# A nanobody against tRNA pseudouridine synthase A

A phenylalanine sits between an arginine and an aspartate in a loop of tRNA pseudouridine synthase A from Bacteroidota, offering an aromatic ring amid charged side chains. This enzyme is our target, and the binder is a nanobody.

Target sequence: MRYFINLSYLGSPFHGWQCQPNAISVQEVLEDALTTVLRAPIKVTGAGRTDTGVHARLMVAHFDAEVPKEIQGNLVYLINQYLNFDVVIHSVVAVKPDAHARFDASWRTYEYHIDAKKNPFSQGLTYYVRDALDLEKMNEAAQLMQTFKDFEAFSKIHTEVKTFFCDIQHAQWVVKEGGYVFTITANRFLRNMVRAIVGTLLDVGTGKITIEAFGEIIKSKKRSNAGLSVPAQGLYLTDIQYPKETYSINGKS

Starting nanobody: QVQLVESGGGLVQAGGSLRLSCAASGSIGIIEEMGWYRQAPGKQRELVATIDSDGTTEYADSVKGRFTISRDNAKNTVYLQMNSLKPEDTAVYYCRHMVEDGGADLSYWGQGTQVTVSS

Modelled complex:
Amino acid sequence: MRYFINLSYLGSPFHGWQCQPNAISVQEVLEDALTTVLRAPIKVTGAGRTDTGVHARLMVAHFDAEVPKEIQGNLVYLINQYLNFDVVIHSVVAVKPDAHARFDASWRTYEYHIDAKKNPFSQGLTYYVRDALDLEKMNEAAQLMQTFKDFEAFSKIHTEVKTFFCDIQHAQWVVKEGGYVFTITANRFLRNMVRAIVGTLLDVGTGKITIEAFGEIIKSKKRSNAGLSVPAQGLYLTDIQYPKETYSINGKS
Amino acid sequence: QVQLVESGGGLVQAGGSLRLSCAASGSIGIIEEMGWYRQAPGKQRELVATIDSDGTTEYADSVKGRFTISRDNAKNTVYLQMNSLKPEDTAVYYCRHMVEDGGADLSYWGQGTQVTVSS
């Protein structure tokens, strides 16, 4: 049977989502926990690959297993007993046999968290920016960005890439306690794209570039014209949406 | 522009065999997984078989032991050998290439090829 597993994790202990030789990954830890609890080799496929240090409030993965009836009602608890505090399972849900956590995702949402004041309790969880930021201008630039389709200017990788088209559904800065949060939702993201977008929006917020110049950067399709990528520690994957039929198993739900 | 082209469908008697193939007509990113799916009249599209980049295969229970998926990475082509065909295998068969391109996840679908198994 195929399952979606919903989890959160801190990024700082890991060298990203994806298994790597000689580095601890979230995928490896999750596969080991599932294999131990289910007493069978379990492979997971994540909804995406988060870079080293990027956090997830919600990551989704799929796996195939026969879950023994005696543990079905307690599976999440048993997996969490095996995991340390850096990774937490929220749910395990049966899905359609052909459901794919990565390639069936309709929308992904990221948040980028900025502290405007030093905060010792948010180390490794936010990006501290001491410069004053013009939130209204950053939001105007974010709205302008949503009118574009081609985001080559924010892609880390240009050679061997066949399309740079993304559909940005939402992009907005809001005030939070002691700082700001940027939220962005799109049907897909290019490599390093969110961190490049945030870095360039910060250049708008500090007055280094105008909103018009921000639009010209996107039109230029040149990564070298965009701002520096912001640190991974402020970036959170926060939501992944799937078609409703993903959860419709065997005739009804 | 990427297009997937299926071939090998047609009409066959029960117990017969067909071989489907699907090739990409253009440059695509890194193919993570290839697969065959089918949709019978009035039913949801269902998985038939998949093969990932390391050659690991997965089959629907209804086709295990009768169907074999394979891939030719040099040609970006996926095959489905269908043996011991039954009338319930009648469907439109679609190929899918699941591709990573510049960090973006892309899914390409073929237009479909009709397989009809007469009793």

All structures and binding outcomes here come from computation, and none has been measured. Numbering is sequential along each chain and follows no antibody scheme.

At the start, the binder's CDR3 loop lies against the target's Phe103, Lys162 and Arg188, while its framework meets the target's Asp98. Each candidate is made from, and compared with, the best design so far, called the reference.

## Isoleucine 28 to alanine, aspartate 101 to asparagine

The predicted effect of this pair is a decrease in binding. In the reference, Ile28 in CDR1 only grazes the target's Lys162. Asp101 in CDR3 rests against the target's Val161 and Lys162 and hydrogen-bonds to the backbone of Lys162 and Thr163. The candidate has no reliable placement on the target, so its contacts are unknown, and neither edit can be singled out.

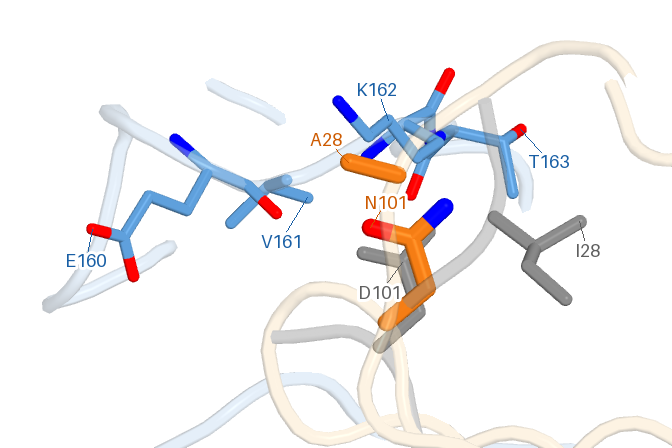
Isoleucine 28 to alanine and aspartate 101 to asparagine, overlaid on the reference pose near Lys162 and Thr163, with old side chains gray, new ones orange and target residues blue. The close-ups each come from a single predicted structure, whose polar contacts are dashed; the text goes by what most predictions agree on, which may be fewer bonds.

## Serine 27 to tyrosine, methionine 98 to tryptophan, valine 99 to isoleucine

This complex is modelled to hold less tightly than the reference. Ser27 in CDR1 touches the target's Lys162. In CDR3, Met98 lies against the target's His100 and Phe103, and Val99 brushes Phe103. All three replacements are larger, so crowding is plausible, but no dependable pose shows it.

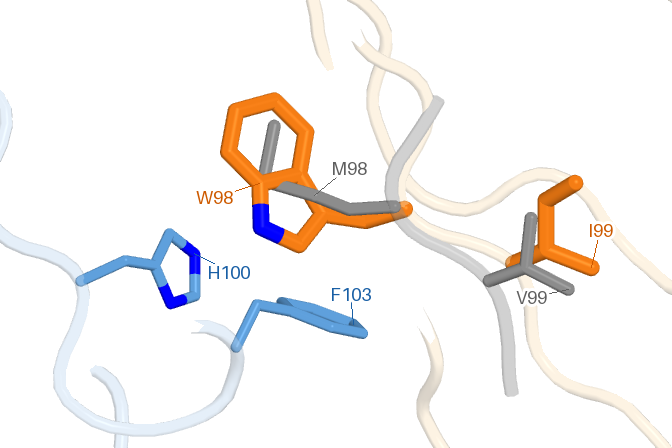
Methionine 98 to tryptophan and valine 99 to isoleucine, overlaid on the reference pose beside target His100 and Phe103.

## Aspartate 101 to serine, leucine 106 to proline

With these CDR3 edits, predicted binding moves downward. Serine shortens the side chain beside the target's Lys162 and Thr163. Proline replaces a leucine that leans on the target's Arg188, and it restricts the backbone. Either could matter, and the candidate's position is too uncertain to say which.

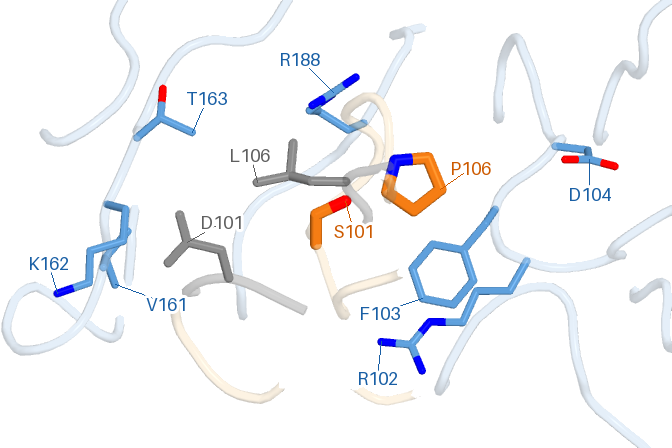
Aspartate 101 to serine and leucine 106 to proline, overlaid on the reference pose near target Lys162, Thr163 and Arg188.

## Glutamate 33 to isoleucine, aspartate 105 to tyrosine, leucine 106 to phenylalanine

This candidate is predicted to be a better binder than the reference. Position 33 in CDR1 skims the target's His100 both before and after. In CDR3, Tyr105 gives up the aspartate's salt bridges to the target's Arg102 and Arg108 but stays against Arg102 and Phe103, and Phe106 takes over the contact with Arg188. The binder's Arg96 gains a hydrogen bond to the backbone of target Asp98, and its Ser107 now meets Phe103.

Aromatic rings can lie along arginine side chains, which may suit this surface, though the gain belongs to the three edits together. All three carry forward in the new reference.

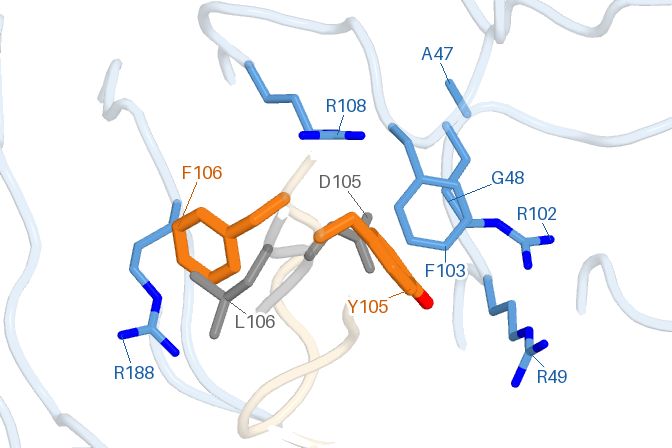
Aspartate 105 to tyrosine and leucine 106 to phenylalanine, with target Arg102, Phe103, Arg108 and Arg188.

## Serine 27 to asparagine, phenylalanine 106 to leucine

The computed change in binding is a decrease. Ser27 now has only a glancing contact with the target's Lys162, whereas Phe106 rests on Arg188. Losing the ring is a reasonable suspect, but two positions change and no trustworthy pose emerges.

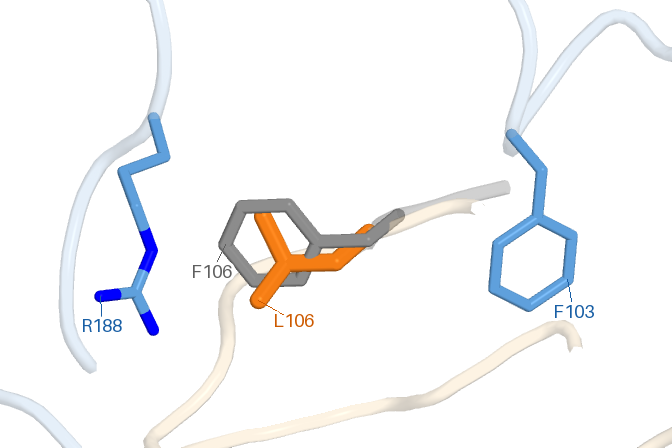
Phenylalanine 106 to leucine, beside target Phe103 and Arg188.

## Phenylalanine 106 to threonine

This complex is predicted to bind far less tightly than the reference, and its arrangement is unresolved. The single edit isolates position 106. A small, polar threonine probably cannot cover the target's Arg188 as the broad ring does.

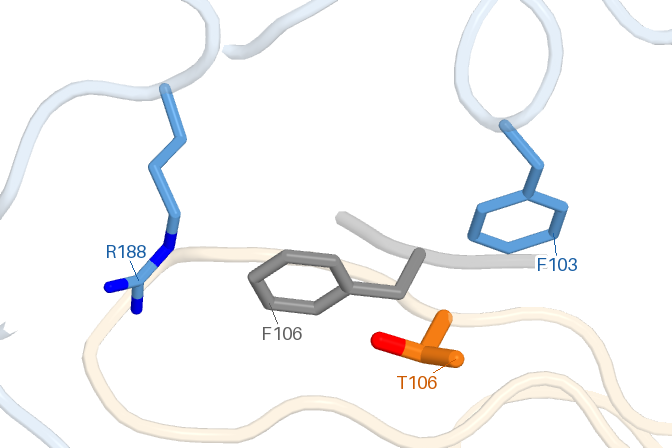
Phenylalanine 106 to threonine, beside target Phe103 and Arg188.

## Serine 107 to lysine

Modelled binding turns sharply downward. The reference's Ser107, in CDR3, sits against the target's Phe103. Lysine may be too long for that space, and it brings positive charge to an arginine-rich site. Without a reliable pose, both explanations remain inferences.

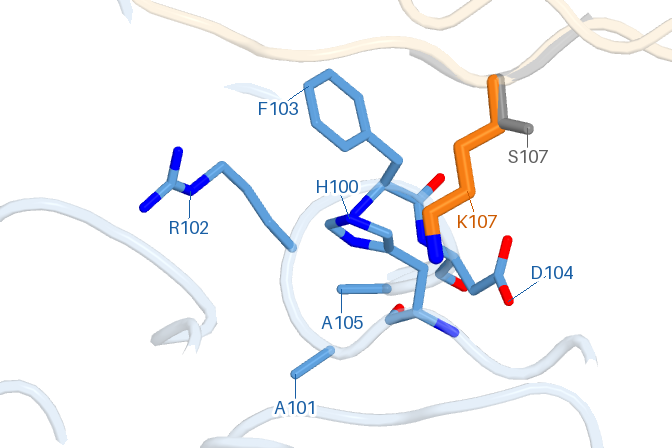
Serine 107 to lysine, overlaid on the reference pose beside target Arg102, Phe103 and Asp104.

## Threonine 57 to isoleucine, aspartate 101 to asparagine

The pair gives a better predicted binder than the reference. Position 57, in CDR2, has no lasting target contact in either form. Asn101 keeps the packing on the target's Val161 and Lys162 and the hydrogen bond to the Lys162 backbone. It loses the hydrogen bonds to Thr163 and Arg188, along with a salt bridge to Arg188.

Elsewhere, the binder's Tyr105 adds packing on target Gly48 and Arg108, and its Phe106 reaches Thr163, while its Arg96 loses the bond to Asp98. The extra packing may outweigh the losses, but neither edit can take the credit alone. Both enter the reference. Asn101 also appeared in the first candidate, so an edit has to be judged in its context.

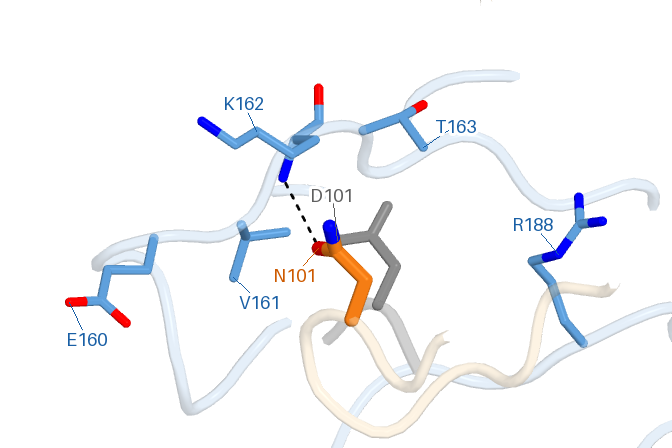
Aspartate 101 to asparagine, with target Val161, Lys162, Thr163 and Arg188.

## Phenylalanine 106 to valine

The predicted change is a large decrease in binding, with no settled pose. Phe106 now touches both Thr163 and Arg188 of the target. Valine is hydrophobic but short, so together with threonine and leucine it suggests that the ring's reach and flat face matter.

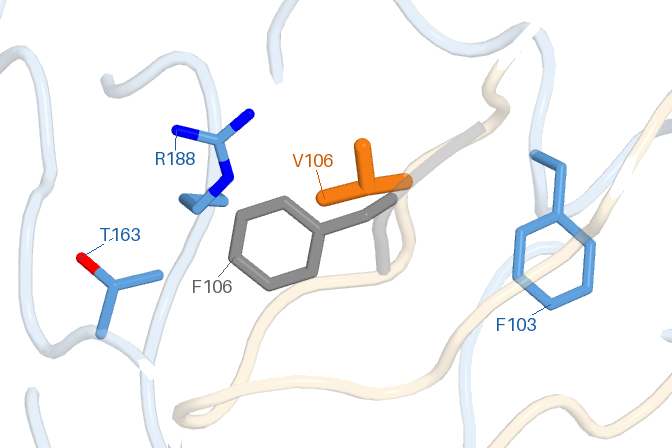
Phenylalanine 106 to valine, overlaid on the reference pose near target Phe103, Thr163 and Arg188.

## Isoleucine 28 to aspartate, glutamate 58 to asparagine, glutamate 100 to valine

This complex is computed to hold far less tightly than the reference. Ile28 is marginal to the interface, but Glu58 in CDR2 forms a salt bridge with the target's Arg2, despite lying near the like-charged Asp64. Glu100 in CDR3 forms another with the target's Arg49. Removing both charges could explain the loss, although the edits are not separated and the candidate cannot be placed reliably.

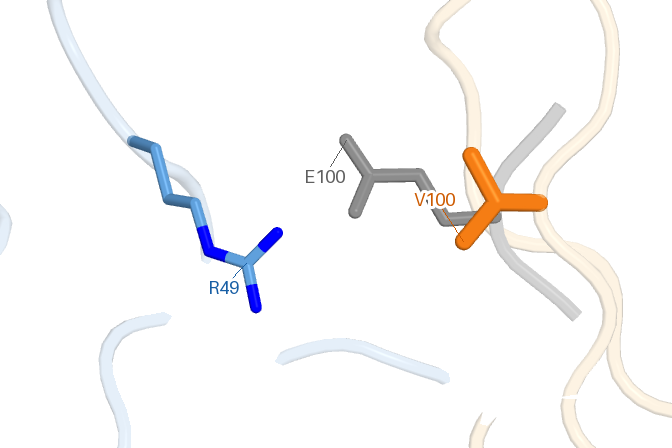
Glutamate 100 to valine, overlaid on the reference pose beside target Arg49.

## Asparagine 101 to alanine

Predicted binding moves in neither direction to any clear degree. Alanine gives up the contacts with the target's Val161 and Lys162, including the hydrogen bond, and touches Thr163 instead. Those contacts appear replaceable. The reference keeps Asn101.

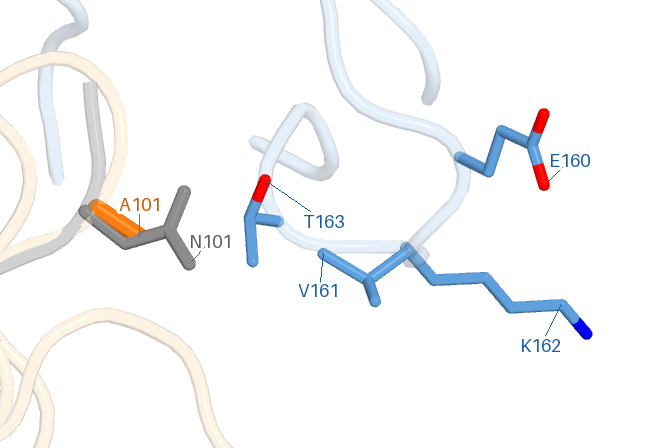
Asparagine 101 to alanine, with target Val161, Lys162 and Thr163.

## Alanine 104 to glycine

This candidate is predicted to be a far better binder than the reference. Ala104 in CDR3 packs against the target's Arg188 and shares a backbone hydrogen bond with Phe189. Gly104 only brushes Asn187 and Arg188, and the pose shifts.

The binder's Ile30 now meets target Lys162, its Arg96 regains the bond to the Asp98 backbone, and its Glu100 swaps a salt bridge with Arg49 for one with Arg102. Its Asn101 loses the Val161 contact and the Lys162 hydrogen bond. Glycine allows backbone angles that alanine disfavors, which may let the loop settle into a better overall fit. The edit joins the reference.

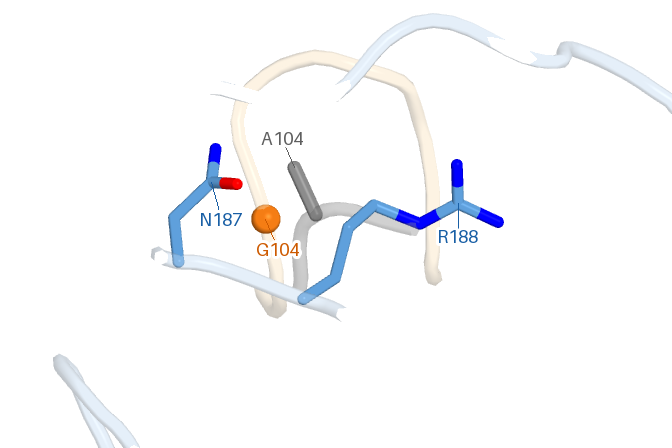
Alanine 104 to glycine, with the old binder overlaid on the new pose beside target Asn187 and Arg188.

## Serine 107 to tyrosine

The computed effect is a large decrease in binding, and the pose is uncertain. Ser107 now makes only light contact with the target's Phe103 and Asp104. Since both lysine and neutral tyrosine fare badly here, lack of room is a simpler explanation than charge.

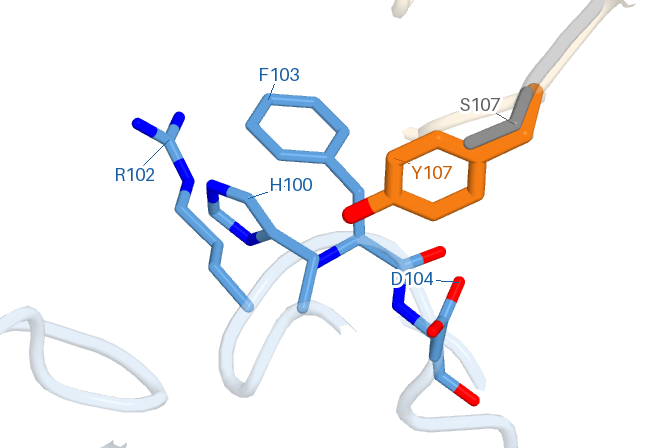
Serine 107 to tyrosine, overlaid on the reference pose near target Phe103 and Asp104.

## Arginine 96 to lysine

This complex is expected to bind far less tightly than the reference, and it finds no dependable pose. Arg96 in CDR3 both hydrogen-bonds to the backbone of target Asp98 and forms a salt bridge with target Asp104. Lysine keeps the charge, but its single amino group probably cannot serve both partners as arginine's forked guanidinium does.

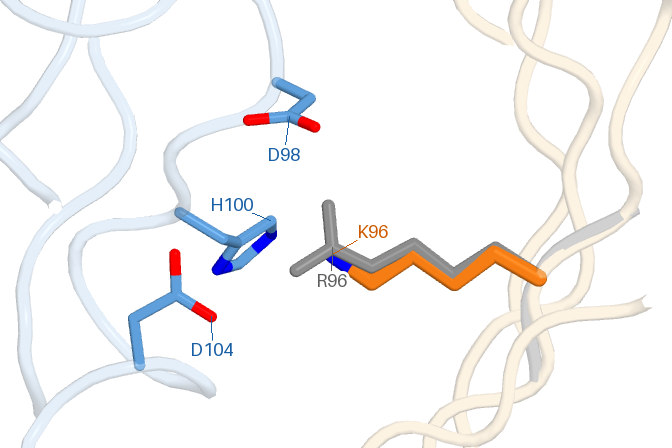
Arginine 96 to lysine, overlaid on the reference pose near target Asp98, His100 and Asp104.

## Glycine 102 to leucine, glycine 103 to alanine, glycine 104 to glutamate

Predicted binding heads steeply downward. The binder's Gly102 and Gly103 hydrogen-bond through their backbones to the target's Asn187, with Gly104 alongside. Added side chains may crowd or reshape this stretch of CDR3, but there is no reliable pose, and the three effects cannot be separated.

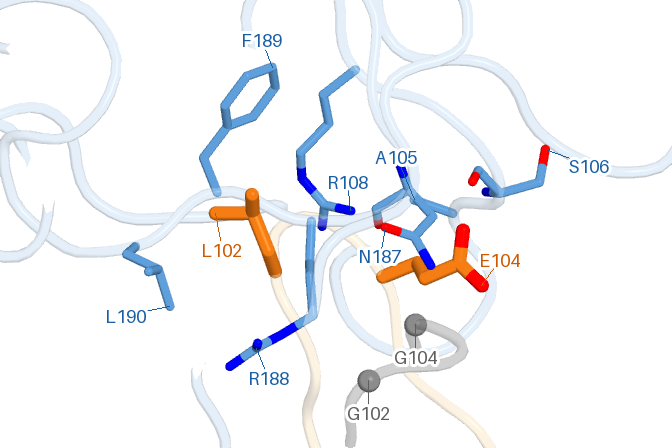
Glycine 102 to leucine and glycine 104 to glutamate, overlaid on the reference pose near target Asn187, Arg188 and Phe189.

## The resulting design

The best design is the reference established by alanine 104 to glycine, and it also carries Ile33, Ile57, Asn101, Tyr105 and Phe106. It has a confidently modelled interface and is predicted to bind far better than the starting nanobody.

Final nanobody: QVQLVESGGGLVQAGGSLRLSCAASGSIGIIEIMGWYRQAPGKQRELVATIDSDGTIEYADSVKGRFTISRDNAKNTVYLQMNSLKPEDTAVYYCRHMVENGGGYFSYWGQGTQVTVSS

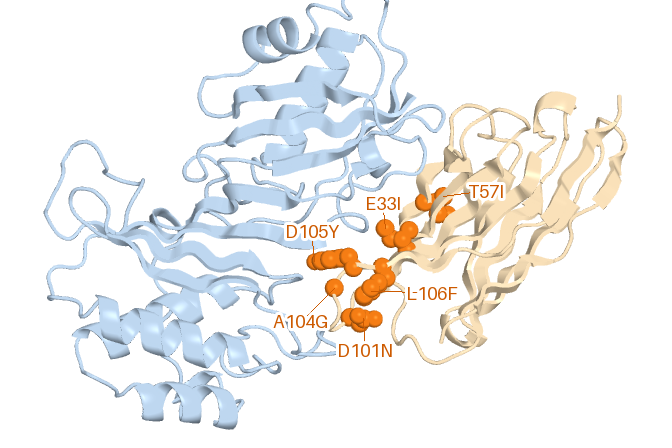
The final complex, with the target pale blue, the binder pale orange and side chains that differ from the start as orange spheres.

## What this target wants from a binder

The predictions favor enclosing the target's Phe103, here with the binder's Glu32, Ile33, Met98 and Tyr105. That tyrosine also lies against the target's Arg102, Arg108 and Arg188, while the binder's acidic Glu100 pairs with Arg102 and Arg188. They favor arginine at binder position 96, linking the target's Asp98 and Asp104, with framework Tyr37, Arg45 and Trp109 also meeting Asp98.

They favor glycine at binder position 104, following two glycines whose backbones reach the target's Asn187. Phenylalanine is preferred at 106, although it was tested before the pose shifted and is not among the final model's main contacts. Position 101 tolerated alanine in that earlier pose.

The predictions argue against lysine at binder position 96, small side chains at 106, large ones at 107, and filling in the glycine run from 102 to 104.